# Designing a minibinder against CsoR

The binder covers a largely helical surface of CsoR, a bacterial copper-sensing transcriptional repressor, where charged and polar side chains surround small nonpolar patches.

Target sequence: MEETTCTCCHKTKERSQEEYKSLQNRLNRIEGQVRGIRNMLEKDAYCPDILVQVAAAGAALNSFSKELLANHIRTCVANDIRSGKDETIDELVATIQKLMR

Starting binder, 71 residues: SRFDNIGEFEFRGFEDFEGWAEDVAEAMARIFPEELEEFIEAAERFGRENFPGDAREIRRLIRRLKRRLNQ

The predicted pose of the binder on its target:
């Protein structure tokens, strides 16, 4: 079944690798932030200080989501437009609306 | 004192520390703006002690963070 495979994934290895590495680095940073929050909790750190770190981690996750979506739009949506598949755009809009709630 | 806990966060390299510091400064500017300058000073000390090879990048980072102090 080819509908689960994005044809844009065949185009260039270097471009795909650079985007993947950037997303990986963002997640690695977020993992460290969550571990830091756990350490603060274990040491009974002042609650507002923990909440600041929680807000920072949330911003980092939101930034990761924005980059992931932007990469998807640039690659897969552009290819679908070139092949005349407009339904993918409607599905993307619906997904974005659910994520922005 | 209040920012003595930076070492409890594990940074794999300067880029992790840099991103963390920017995210925290943004959150502090919204939630505790009066504490932001003290955080920036603590972050500068931590960066210099733990990433001595990145001195230029630390100065650039701190300059960016300090811009939040003025609006």
């Amino acid at each position: 079944m080819e509908e689960t495979t994005c044809t844009c994934c065949h185009k260039t290895k270097e471009r795909s690798q650079e985007e993947y590495k950037s997303l990986q680095n963002r997640l690695n940073r977020i993992e460290g932030q969550v571990r830091g929050i756990r350490n603060m909790l274990e040491k009974d750190a002042y609650c507002p200080d923990i909440l600041v770190q929680v807000a920072a981690a949330g911003a980092a996750l939101n930034s990761f989501s924005k980059e992931l979506l932007a990469n998807h739009i640039r690659t897969c949506v552009a290819n679908d437009i070139r092949s005349g598949k407009d339904e993918t755009i409607d599905e993307l809009v619906a997904t974005i609306q659910k994520l922005m709630r | 004192s209040r920012f003595d806990n930076i070492g409890e966060f594990e940074f794999r390299g300067f880029e992790d520390f840099e991103g963390w510091a920017e995210d925290v400064a943004e959150a502090m500017a919204r939630i505790f703006p009066e504490e932001l300058e003290e955080f920036i000073e603590a972050a500068e000390r931590f960066g210099r002690e733990n990433f001595p090879g990145d001195a230029r990048e630390i100065r650039r980072l701190i300059r960016r963070l300090k811009r939040r102090l003025n609006q």

All structures and binding outcomes here are computed, not measured. Each candidate mutates the best binder so far, the incumbent, and is compared with it.

## Leucine in place of Arg12, glutamate in place of Val24 and Arg30

After these mutations, how well does the binder bind?

Prediction: Probably less well. No reliable pose emerges. Val24 grazes target Val52, Gln53 and Ala56, a setting that may disfavor charge, though any of the mutations could be responsible.

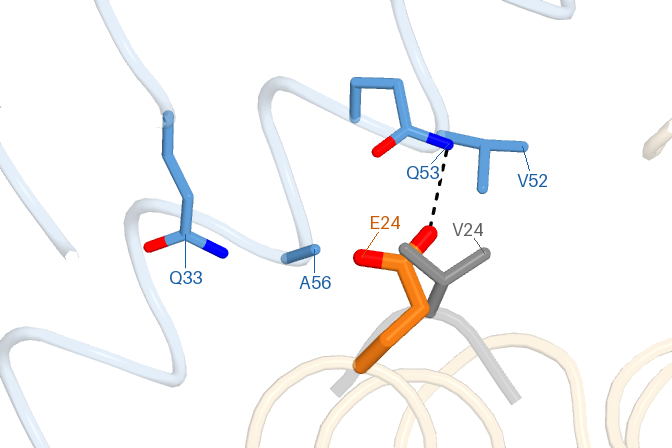
Glutamate (orange) in place of Val24 (gray), near target Val52, Gln53 and Ala56 (blue). These views use one predicted model apiece and draw its polar contacts as dashes; some don't hold up in repeat predictions, and the text doesn't count them.

## Tryptophan in place of Ile31, methionine in place of Phe32

What does this pair do to affinity?

Prediction: Leaves it about unchanged. Position 31 loosens against target Val52 while position 32 adds target Tyr46, possibly an even trade.

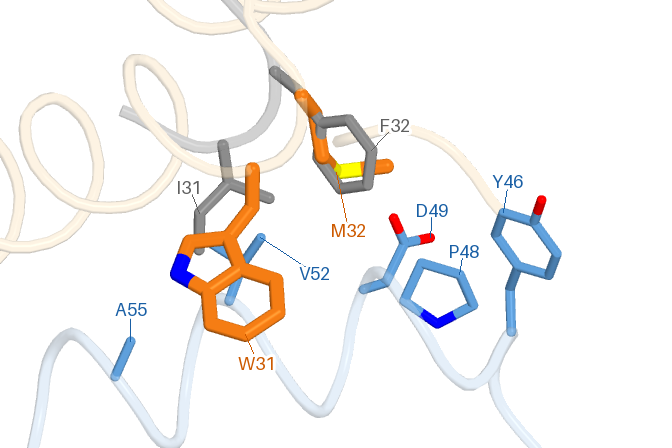
Trp31 and Met32 near target Tyr46, Pro48 and Val52.

## Tyrosine in place of Glu8, glutamine in place of Phe9

How is binding affected?

Prediction: It isn't, really. Position 9 loses target Gln33, Met40 and Gln53, keeping Gly36. Tyr8 gives up a salt bridge to target Lys43 but lies against Met40 and Lys43, which may compensate.

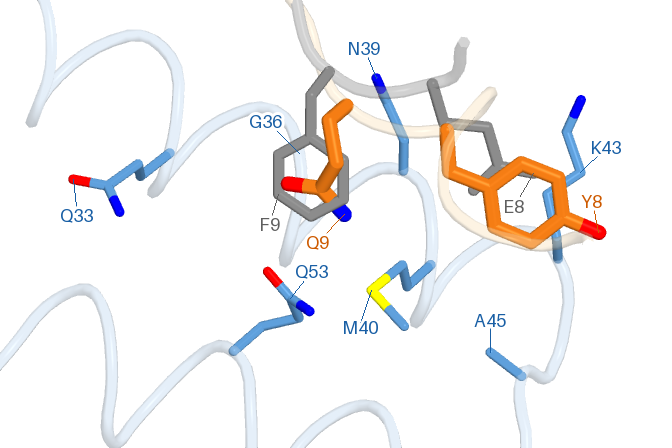
Tyr8 and Gln9 near target Gly36, Met40 and Lys43.

## Asparagine in place of Glu10, histidine in place of Ala27, leucine in place of Met28

How well does this candidate bind?

Prediction: Probably less well. Its placement is uncertain. Ala27, in the second helix, skims target Val52, Ala55 and Ala56, so histidine might crowd them.

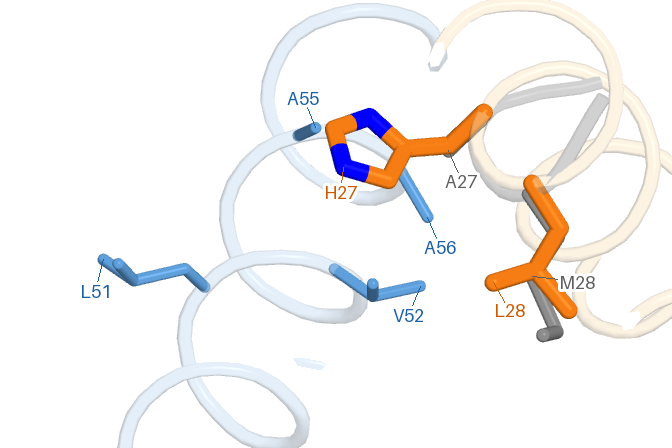
His27 and Leu28 overlaid on the incumbent's pose, near target Val52, Ala55 and Ala56.

## Tyrosine in place of Trp20

What happens to affinity?

Prediction: It stays about level. Contact with target Gln33 goes, but either aromatic side chain hydrogen-bonds to target Gln53, which may be what matters.

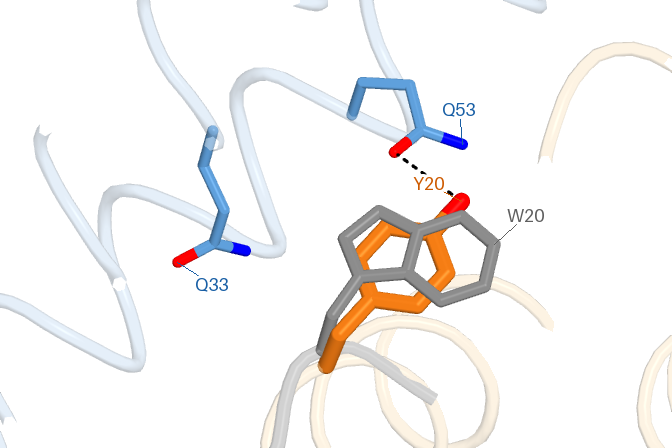
Tyrosine in place of Trp20, beside target Gln33 and Gln53.

## Phenylalanine in place of Glu15

How does this mutation affect binding?

Prediction: Very negatively. No dependable pose remains. Glu15, in the second helix, has no steady target partner in the incumbent, so contacts do not explain the loss.

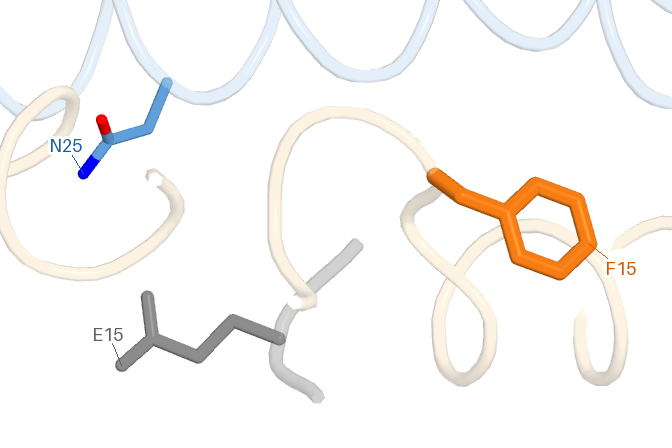
Phe15 overlaid on the incumbent's pose, near target Asn25.

## Phenylalanine in place of Arg2, leucine in place of Trp20, asparagine in place of Asp23

After these mutations, how well does the binder bind?

Prediction: Probably far less well. The pose is unresolved. The new side chains cannot reproduce the salt bridges from Arg2 and Asp23 to target Asp49 and Arg29, or Trp20's hydrogen bond to target Gln53. Their separate costs are unknown.

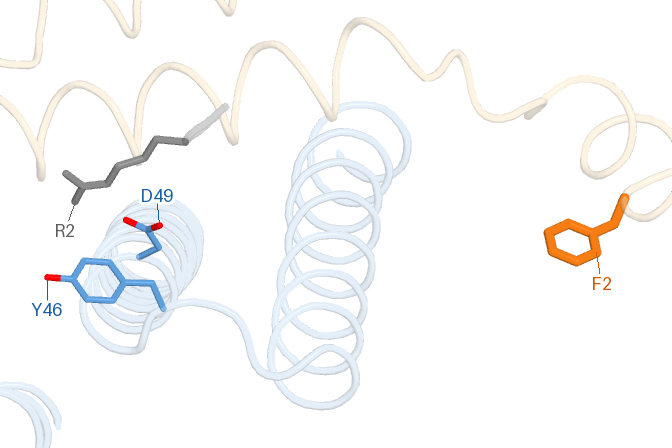
Phe2 overlaid on the incumbent's pose, near target Tyr46 and Asp49.

## Aspartate in place of Glu8

What does this do to affinity?

Prediction: Leaves it essentially unchanged. The shorter acid keeps the salt bridge to target Lys43, trading its packing there for a backbone hydrogen bond with target Asn39.

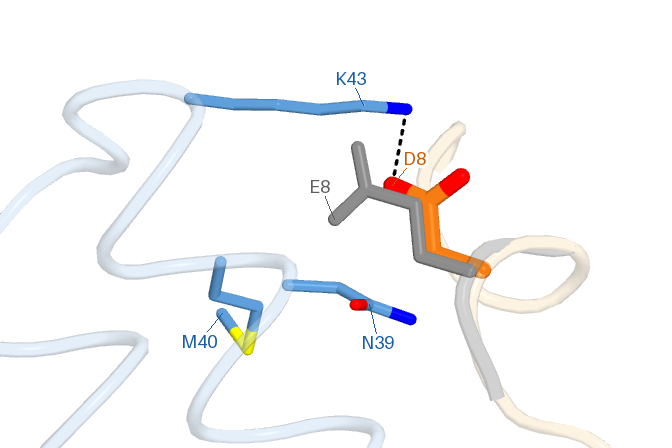
Asp8 near target Asn39, Met40 and Lys43.

## Arginine in place of Asn5, leucine in place of Phe9, glutamate in place of Val24

How is binding affected?

Prediction: Negatively. The binder cannot be placed reliably. Leucine may underfill Phe9's site among target Gln33, Gly36, Met40 and Gln53. Glu24 again accompanies a loss, but is not tested alone.

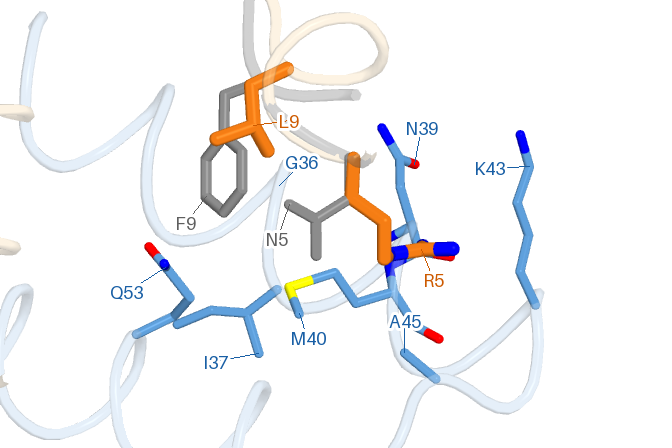
Arg5 and Leu9 overlaid on the incumbent's pose, near target Gly36, Met40 and Gln53.

## Glutamine in place of Arg2 and Ala27

How well does this candidate bind?

Prediction: Probably less well. It has no convincing pose. Removing the charge that pairs with target Asp49 could hurt, as could extra bulk at binder position 27.

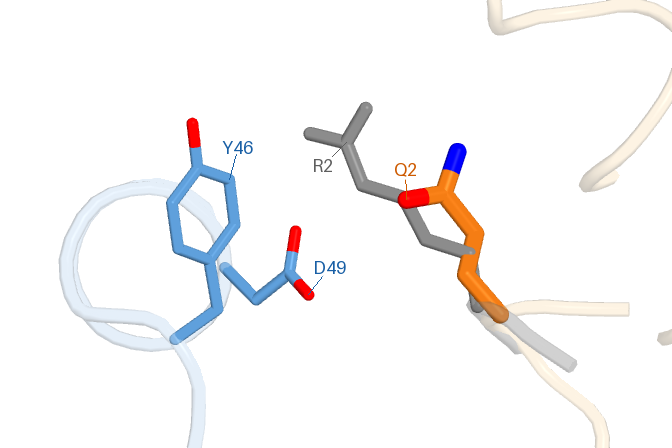
Gln2 overlaid on the incumbent's pose, near target Tyr46 and Asp49.

## Glutamine in place of Phe9, lysine in place of Arg12

What does this pair do to affinity?

Prediction: Lowers it. The arrangement becomes uncertain. Phe9's ring is removed, this time without Tyr8 as possible compensation, although altering Arg12, which touches target Asn28, may also contribute.

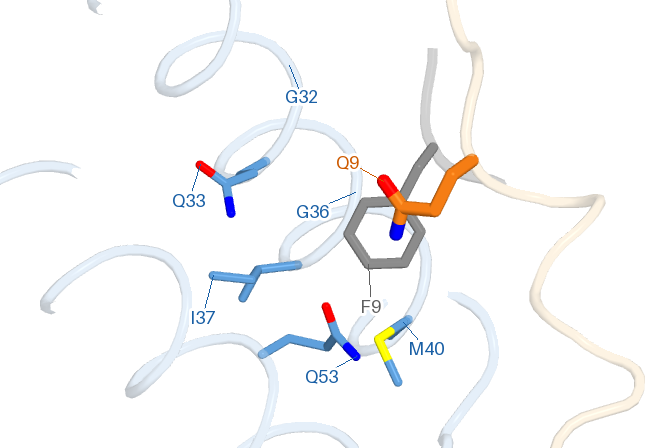
Gln9 near target Gln33, Gly36, Met40 and Gln53.

## Lysine in place of Arg2, glutamine in place of Glu8

How is binding affected?

Prediction: Hardly at all. Lys2 preserves the salt bridge to target Asp49. Gln8 exchanges the bridge to target Lys43 for a backbone hydrogen bond with Asn39, suggesting that position 8 needs no charge. The starting design is still the incumbent.

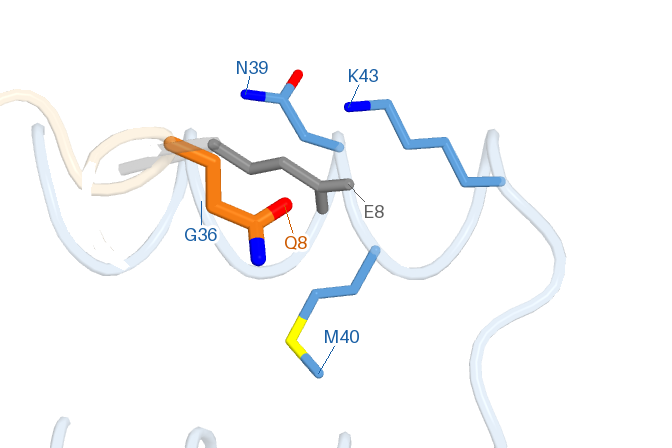
Gln8 near target Asn39, Met40 and Lys43.

## Leucine in place of Glu8

After this mutation, how well does the binder bind?

Prediction: Probably better. Leu8, in the first helix, drops the salt bridge and nestles against target Asn39, Met40 and Lys43, while binder Asn5 also settles against Met40. Leu8 forms the backbone hydrogen bond with Asn39, but aspartate and glutamine do so without evident benefit. The gain therefore likely comes from nonpolar contact with methionine and lysine's hydrocarbon stem. This candidate becomes the incumbent.

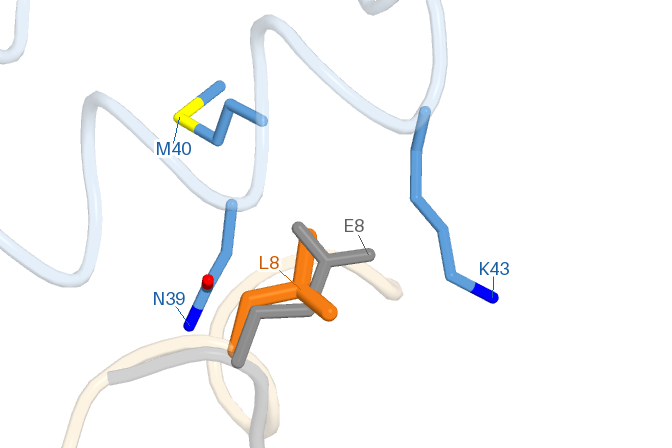
Leu8 near target Asn39, Met40 and Lys43.

## Tyrosine in place of Asn5, tryptophan in place of Phe32

What do these mutations do to affinity?

Prediction: They raise it. Tyr5 keeps target Met40, reaches Asp49 and hydrogen-bonds to Gln53. In a binder loop, Trp32 extends contact from target Pro48 and Val52 to Tyr46 and Asp49. Large rings bearing polar groups plausibly suit this mixed surface, though neither mutation is isolated. Both carry forward.

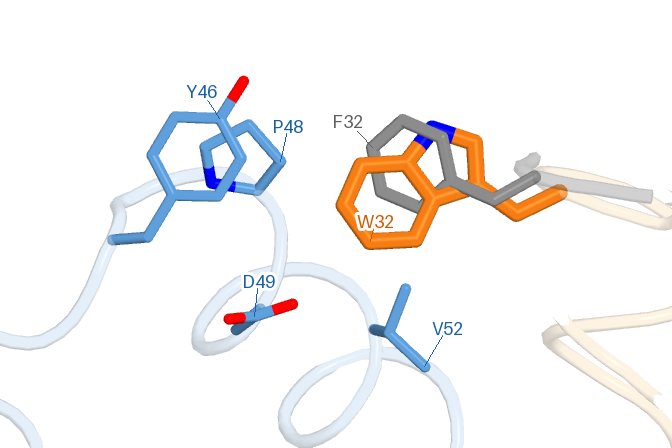
Trp32 near target Tyr46, Pro48, Asp49 and Val52.

## Tryptophan in place of Asp16, glutamate in place of Gly19, asparagine in place of Asp23

How is binding affected?

Prediction: Positively. Along the second helix, Trp16 covers target Asn28 as well as Arg29. Where glycine only brushes Arg29, Glu19 forms salt bridges with target Arg26 and Arg29. Asn23 loses its bridge to Arg29 but stays against target Ala56 and Ala59.

Elsewhere, binder Phe9 gains target Ile37 and binder Glu10 pairs with target Arg35, although binder Arg12 leaves Asn28 and approaches that same positive charge. A better-placed acid and broader packing may share the credit. All three mutations join the incumbent.

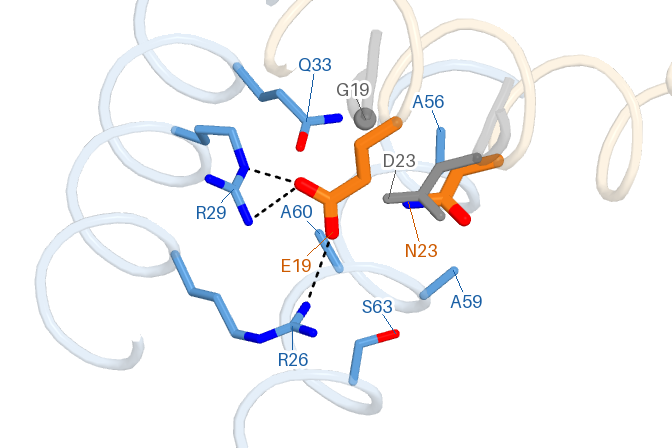
Glu19 and Asn23 near target Arg26, Arg29, Ala56 and Ala59.

## Lysine in place of Arg2, glutamine in place of Tyr5, aspartate in place of Glu15

How well does this candidate bind?

Prediction: Probably less well. Lys2 retains the bridge to target Asp49, and Asp15 retains the one Glu15 now makes to target Arg29. Gln5 hydrogen-bonds to Asp49 but loses target Met40 and Gln53, making the missing ring the likeliest cause.

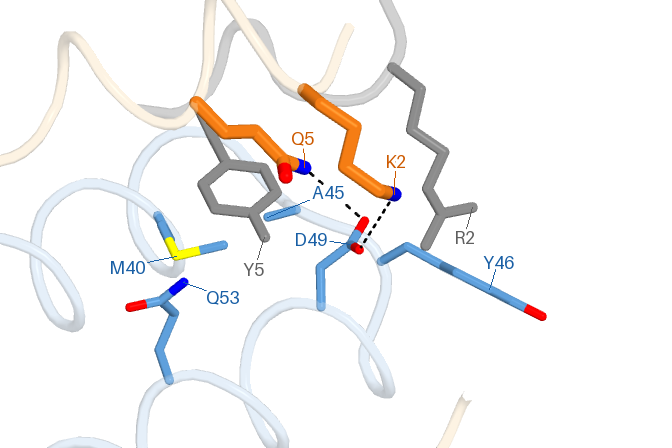
Lys2 and Gln5 near target Met40, Asp49 and Gln53.

## Arginine in place of Tyr5, aspartate in place of Glu19, valine in place of Ile31

What happens to affinity?

Prediction: It falls sharply. Arg5 exchanges tyrosine's contacts for target Ala45, Asp19 reaches target Arg29 but no longer Arg26, and Val31 scarcely meets target Val52. Losses at several sites probably add up.

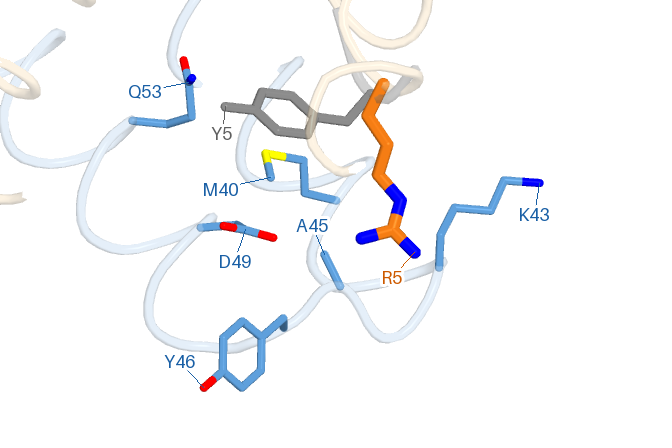
Arg5 near target Met40, Ala45, Asp49 and Gln53.

## What CsoR wants from a binder

The best design carries Tyr5, Leu8, Trp16, Glu19, Asn23 and Trp32, and is predicted to bind far better than the start.

Final sequence: SRFDYIGLFEFRGFEWFEEWAENVAEAMARIWPEELEEFIEAAERFGRENFPGDAREIRRLIRRLKRRLNQ

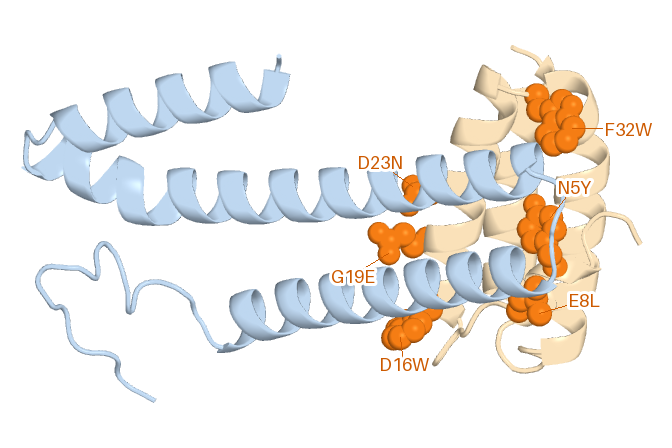
The final complex, with the target pale blue, the binder pale orange and mutated side chains as orange spheres.

The predictions favor a cluster of bulky side chains around target Met40: tyrosine at binder position 5, leucine at 8 and phenylalanine at 9. Aromatics able to hydrogen-bond at 5 and 20 suit target Gln53, while binder Ile31 and Trp32 cover target Val52, Pro48 and Tyr46.

They also favor matched charges: a positive residue at 2 for target Asp49, an acid at 10 for Arg35, and acids at 15 and 19 for Arg29, with glutamate at 19 long enough to reach Arg26 too. Binder Trp16 adds packing beside them.

Predicted losses argue against phenylalanine at 15. Less firmly, because these mutations come in combinations, they argue against removing the rings at 5, 9 or 20, neutralizing 2, shortening 19 or 31, charging 24 or enlarging 27.